Substitutions in a nanobody directed at a bacterial DUF721 domain-containing protein

The target is a bacterial DUF721 domain-containing protein: MRKFSDQPTPLGDVLRTMANRVKKVDLNIMEEIQALWPSLVEVAVAQSCHPEFVKKQVLIISVPSGAFAQQINLEQESILEGLSVLGDRAPRSLKTTQKP

The starting nanobody, numbered sequentially like the target, is: QVQLQESGGGLVQAGGSLRLSCAASGTTFPINVMGWYRQAPGKEREFVATIIRDGTAIYADSVKGRFTISRDNAKNTVYLQMNSLKPEDTAVYYCAVIVKLRSPFRSVALYWGQGTQVTVSS

Backbone model:
């Protein structure tokens, strides 16, 4: 997939393969975040707001309203502290996206 | 105020086993998440394992298959069974817990133990 030129070198192939393995490990982080989520927030937030994905160390959380977005923002430090138990793979910041 | 009491560290030969314990006291709130971290000399603190109240466990890749985390919710105690120990596992091991609060502005608080030394000789 990522080979787009006529420069196939053994080192280039190895580095690309290692990069793909890192991306696969990063994708598994969402399962761990989602398992922790109900333990990090109040039940109403857990039921209505959903961690969707991590991009560039930012956790994107879908929310049903501006009020829930405001609650997430208020608790941002607390949520990130809780997620830090996942170590270096933990997201460094949060962002909300509203779902109509 | 939550207090954490770690125990079970020590000196062991490579290939051996140790079992760490960490008892949490000083709260009537549920302990949602309990876990272990470690820090070797000259290195950054790293994640080892965490366990949720329902028993769901998450492990660092470096310890999968060798370490087992478990918890006793009645005693507010988390355990780390460490098998097939390697010299690379030598570190101070820290217990950490997340306690759920009854606050409209802060849902959780994170507490750390003082650490217990694990030394694995070759």
């Amino acid at each position: 997939m990522r080979k787009f030129s006529d420069q196939p070198t053994p080192l280039g192939d190895v580095l690309r393969t290692m990069a793909n393995r890192v991306k696969k490990v990063d994708l598994n982080i969402m399962e761990e975040i989602q398992a922790l989520w109900p333990s990090l927030v109040e039940v109403a937030v857990a039921q209505s707001c959903h961690p969707e994905f991590v991009k560039k160390q930012v956790l994107i959380i879908s929310v049903p309203s501006g009020a829930f977005a405001q609650q997430i923002n208020l608790e941002q430090e607390s949520i990130l502290e809780g997620l830090s138990v996942l170590g270096d793979r933990a997201p460094r910041s949060l962002k909300t996206t509203q779902k109509p | 105020q939550v207090q954490l009491q770690e125990s079970g560290g020590g000196l062991v030969q490579a290939g051996g086993s140790l079992r760490l314990s960490c008892a949490a006291s000083g709260t009537t709130f549920p302990i949602n998440v309990m876990g272990w971290y470690r820090q070797a000399p000259g290195k950054e603190r790293e994640f080892v394992a965490t366990i949720i109240r329902d028993g769901t466990a998450i492990y660092a890749d470096s310890v999968k298959g060798r370490f087992t985390i478990s918890r006793d919710n009645a005693k507010n105690t988390v355990y780390l069974q460490m098998n097939s120990l390697k010299p690379e596992d030598t570190a101070v091991y820290y217990c950490a817990v997340i306690v759920k609060l009854r606050s409209p502005f802060r849902s959780v608080a994170l507490y750390w133990g003082q650490g217990t030394q694990v030394t694995v000789s070759s």

Every structure and binding outcome here comes from computation, not measurement.

The first variant carries I98->F in CDR3, where the isoleucine packs against target L40, G82 and V85. The model suggests that this leaves affinity far lower than before. No reliable complex emerges, probably because the aromatic ring is too large for the space.

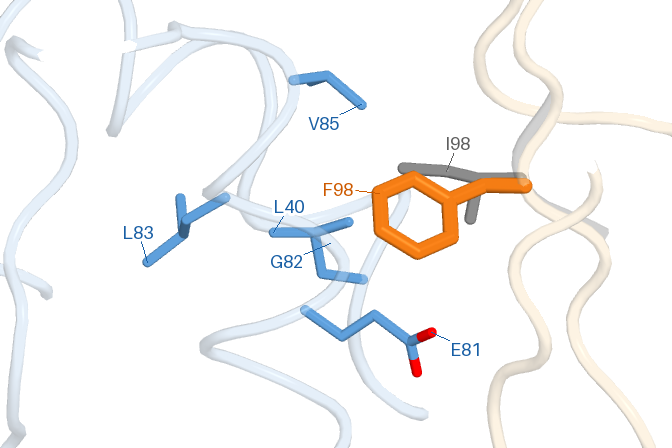
I98->F beside target L40, G82 and V85, with the old side chain gray, the new one orange and target residues blue. Dashes in these pictures mark polar contacts in a single prediction; the text goes by what most predictions agree on, which may be fewer bonds.

In N32->G/I58->L/R106->V/S107->D, the original residues contact target S39, E32 and L86, S78, and E75, respectively. The set makes for a much worse predicted binder, with an uncertain pose. Aspartate might repel target E75, but its effect cannot be separated from the others.

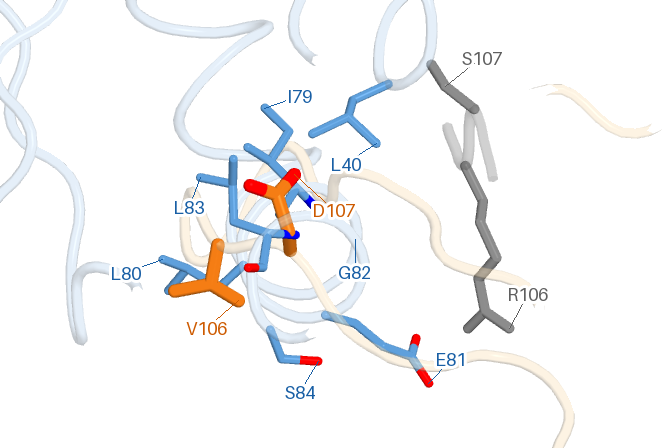
S107->D and R106->V near target L40 and E81.

I98->P again replaces the isoleucine facing target L40, G82 and V85. Modeling suggests that the binder loses much of its affinity, and its placement is unresolved. Proline lacks a backbone NH and may distort the strand leading into CDR3.

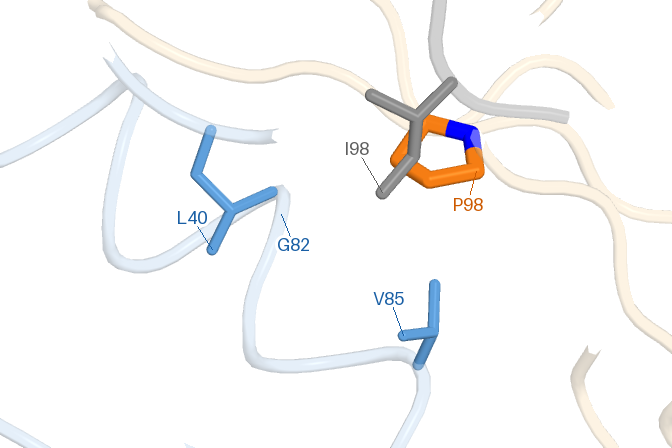
I98->P with target L40, G82 and V85.

A109->R alters a CDR3 residue with no persistent target contact. The predicted interaction is reinforced, and this variant becomes the incumbent. The arginine only grazes target E81, but binder L110 gains a backbone hydrogen bond to that glutamate. Positive charge may help settle the loop against this acidic helix.

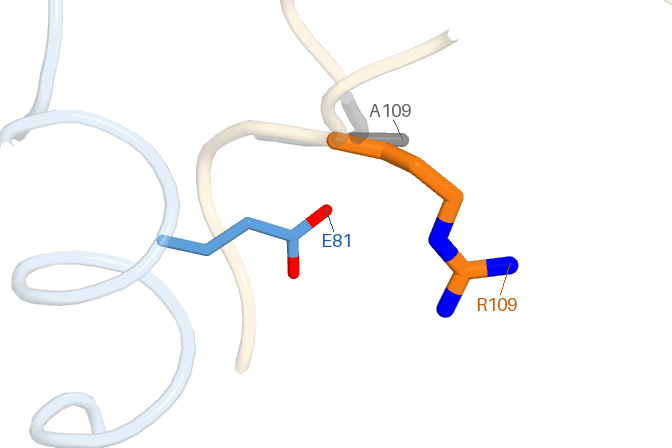
A109->R beside target E81.

Next comes N32->E/A57->T/R102->P/S107->P. Binder N32 hydrogen-bonds to the backbone of target S39, while S107 touches target V41 and hydrogen-bonds to E75 and S78. Binder A57 and R102 have no stable contacts. The modeled complex suggests tighter binding, so all four are carried forward. Binder E32 hydrogen-bonds to target S39, P107 rests on target E75, and K100 gains a hydrogen bond to the target P38 backbone. The prolines may stiffen CDR3, although no substitution can be credited alone.

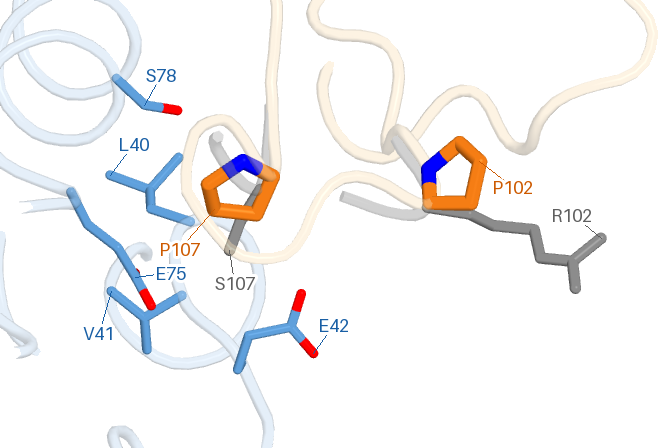
S107->P and R102->P with target V41, E75 and S78.

E32->R/S103->A/F105->L/R106->Y replaces the binder residues that hydrogen-bond to target S39, brush E42, pack on L74, and form salt bridges with E77 and E81, respectively. Modeled affinity ends up far below the incumbent's. L105 still meets target L74, but the S39 hydrogen bond and both bridges disappear, as do hydrogen bonds to target P38 and Q71. These losses plausibly outweigh new contacts, including a salt bridge from binder K100 to target E42.

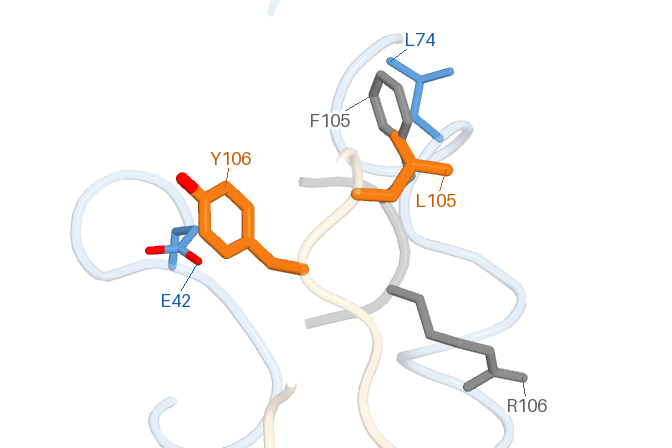
R106->Y and F105->L with target E42 and L74.

K100->R exchanges a CDR3 lysine that hydrogen-bonds to the backbone of target P38 and V41. The result is a much poorer binder in the model. Arginine bonds to the backbone of target S39 and V41 instead, and binder E32 loses its hydrogen bond to S39. The site appears to suit lysine's compact amine better than a broad guanidinium of equal charge.

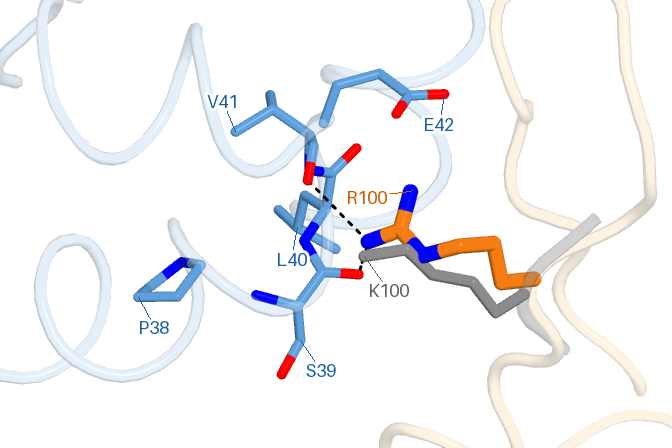
K100->R beside target P38, S39 and V41.

I52->P/I58->T/S103->E/F105->W changes the CDR2 isoleucines lying on target A35, L36 and E32, and the CDR3 residues near target E42 and L74. The binder is predicted to lose affinity sharply, and no dependable pose is found. Reduced nonpolar packing and an added charge near target E42 could both contribute.

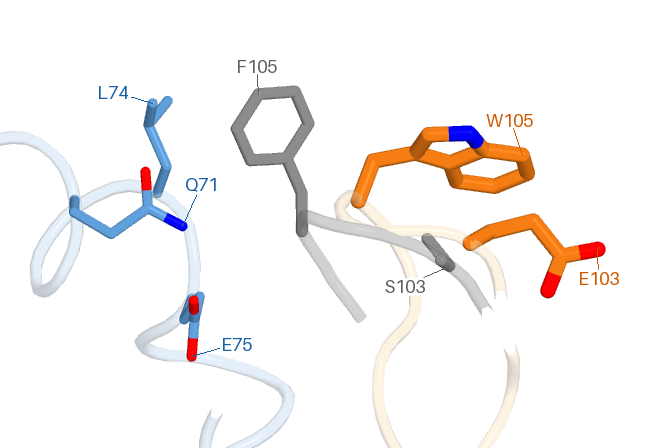
F105->W and S103->E near target Q71, L74 and E75.

P107->N replaces the proline resting on target E75. The computed interaction is severely undermined. Asparagine only skims target S78, and although binder V108 gains packing there, P104, F105 and R106 lose contacts with target Q71, L74 and S78, respectively. This spread suggests that proline holds the neighboring loop in shape.

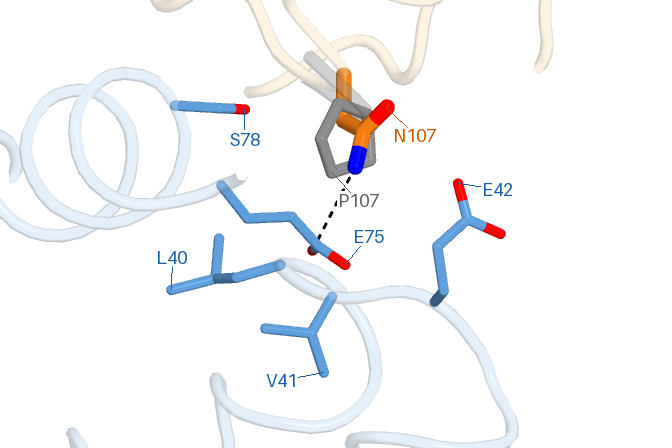
P107->N with target E75 and S78.

In I58->V/I98->F/F105->I/L110->V, the outgoing residues pack on target E32, the L40, G82 and V85 patch, L74, and E81, respectively. The model indicates far looser binding, without a trustworthy complex. I98->F had this effect alone and may suffice to explain it.

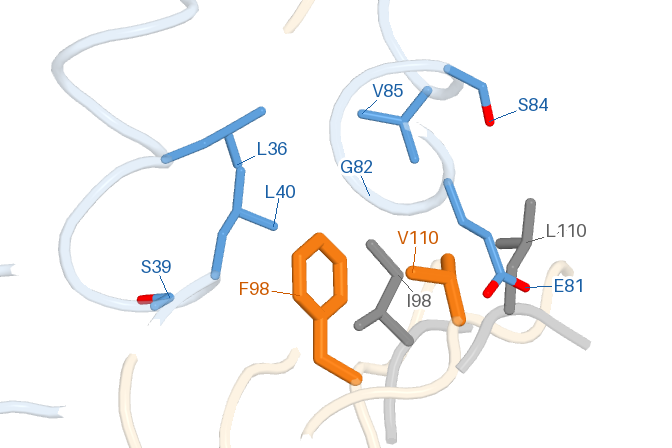
I98->F and L110->V with target L40, E81, G82 and V85.

I98->V shortens the side chain against target L40, G82 and V85. The model puts affinity higher than before, making this variant the incumbent. Valine touches the same residues only lightly, while binder V33 gains packing on target V85. Given the phenylalanine and proline results, the site seems to prefer a small branched residue with an ordinary backbone, perhaps letting the surfaces sit closer.

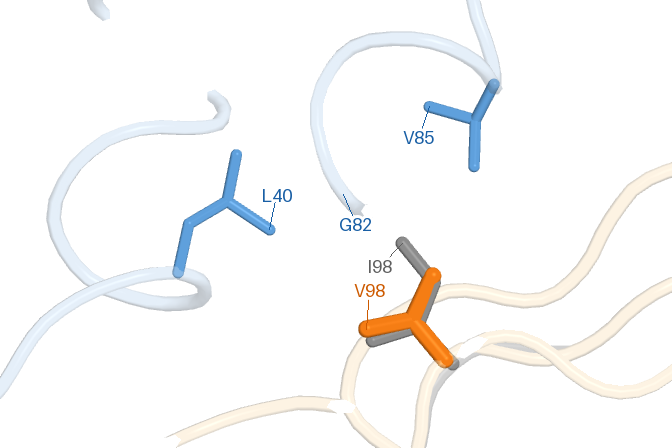
I98->V with target L40, G82 and V85.

T50->N/F105->A/P107->L/L110->Q alters a CDR2 residue without lasting contacts and the CDR3 residues lying on target L74, E75 and S78, and E81, respectively. It makes for a far worse predicted binder whose position is undetermined. Removing both the aromatic ring and the proline may cost packing and loop shape together.

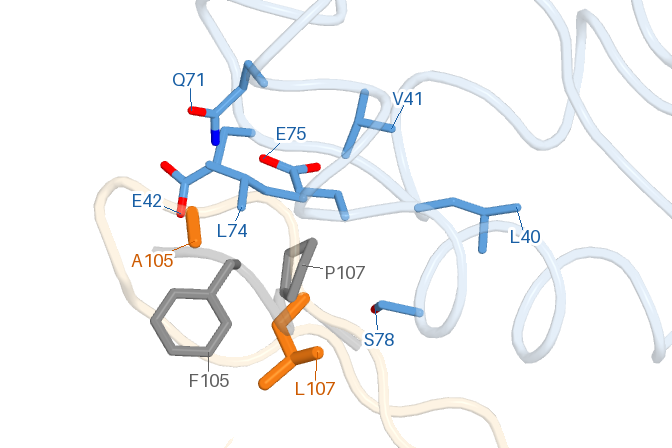
P107->L and F105->A with target L74, E75 and S78.

The next variant is V33->I/T56->H/K100->R/R106->E. Binder V33 packs on target L36 and V85, T56 grazes A35, K100 bonds to the P38 and V41 backbone, and R106 pairs with E77 and E81. Modeling suggests a large loss of affinity and gives no credible pose. K100->R was already unfavorable alone, and glutamate at 106 would face like charges.

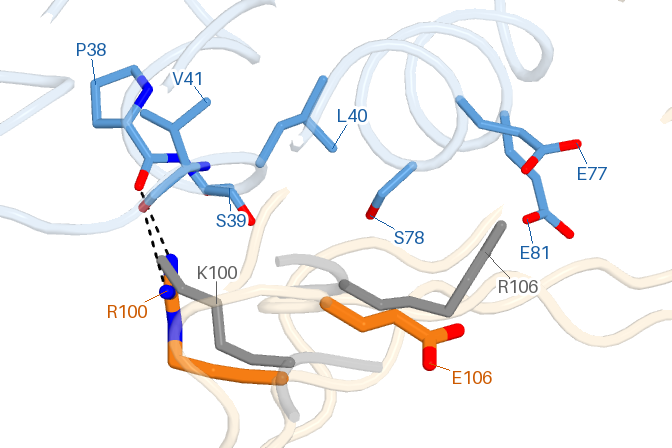
K100->R and R106->E with target P38, V41, E77 and E81.

L110->V shortens a CDR3 residue that packs on target E81 and hydrogen-bonds to it through the backbone. The modeled interaction is greatly weakened. Valine keeps those contacts and also reaches target V85, but binder V33 loses its packing on V85 and binder E32 its hydrogen bond to target S39. The local contacts do not explain the drop, which may reflect a shift at CDR1.

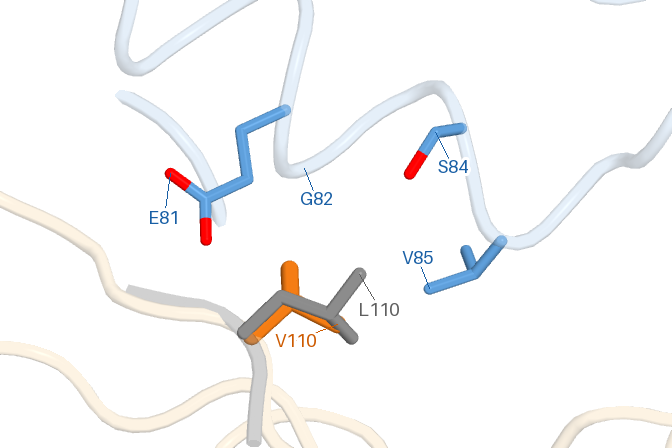
L110->V beside target E81 and V85.

I58->V/R106->V/V108->T/R109->K affects binder residues that contact target E32, bridge to E77 and E81, engage L40 and S78, and brush E81, respectively. Predicted binding loosens greatly, leaving no well-defined complex. Lost salt bridges and a hydroxyl beside nonpolar target L40 are possible causes, neither tested alone.

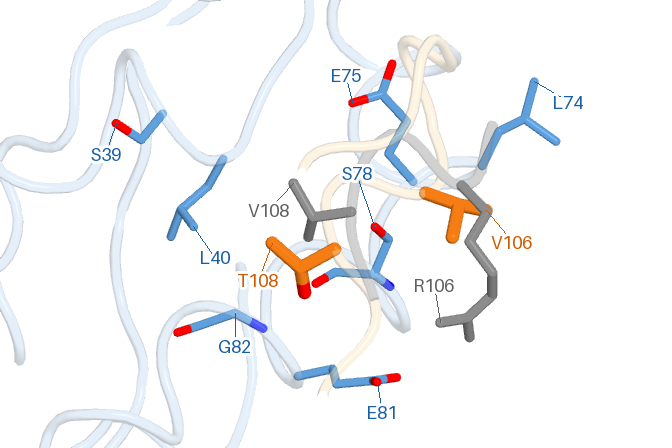
R106->V and V108->T with target L40, S78 and E81.

In I52->W/T56->E/S103->T/L110->R, binder I52 and L110 pack on target A35 and L36, and on E81, while T56 and S103 lightly touch target A35 and E42. Computed affinity falls far below the incumbent's, and the pose is unreliable. Tryptophan and arginine may be too bulky, but the cause is unresolved.

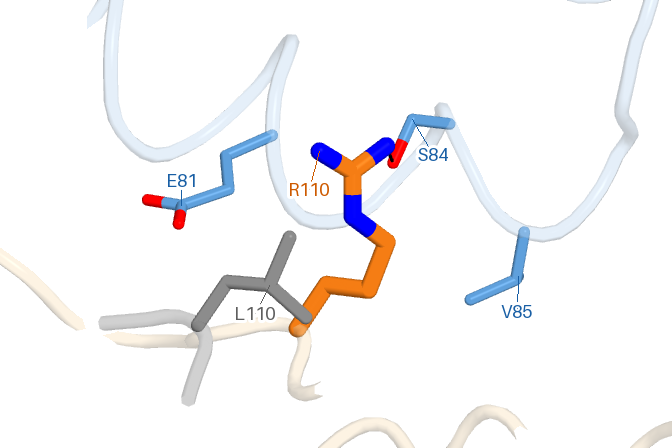
L110->R near target E81, S84 and V85.

V33->H replaces the CDR1 valine packed against target L36 and V85. The model predicts a much worse binder and cannot place it with certainty. A larger, polar ring probably fits poorly against these aliphatic side chains.

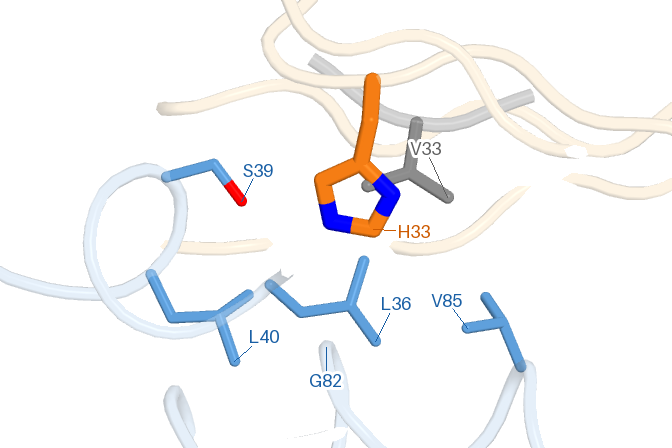
V33->H with target L36, L40 and V85.

The best design overall carries N32->E/A57->T/I98->V/R102->P/S107->P/A109->R and is predicted to bind far better than the start, with a confidently modeled interface: QVQLQESGGGLVQAGGSLRLSCAASGTTFPIEVMGWYRQAPGKEREFVATIIRDGTTIYADSVKGRFTISRDNAKNTVYLQMNSLKPEDTAVYYCAVVVKLPSPFRPVRLYWGQGTQVTVSS

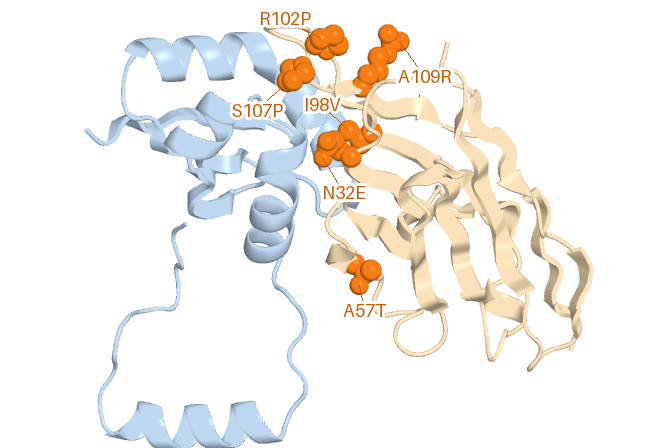
The final complex, with the target pale blue, the binder pale orange and the side chains that differ from the start as orange spheres.

The predictions favor a binder that covers the nonpolar patch around target L36, L40, V85 and L86 with closely fitting side chains. Binder V33, V98 and V108 supply compact ones, supported by I52 and framework Y37 and F47. Along the acidic target helix, they favor proline at binder 107, leucine at 110 and arginine at 109. Binder R106, paired with target E77 and E81, and F105, on target L74, also appear worth keeping, though both were changed only in combinations. Near target P38 to V41, the favored arrangement has binder K100 bonding to the backbone and binder E32 to target S39.

The predictions disfavor phenylalanine or proline at binder 98, histidine at 33, asparagine at 107 and, less directly, acidic residues facing the target's glutamates. Even the conservative K100->R and L110->V are costly in the model, so keeping charge or hydrophobicity appears insufficient without the matching shape.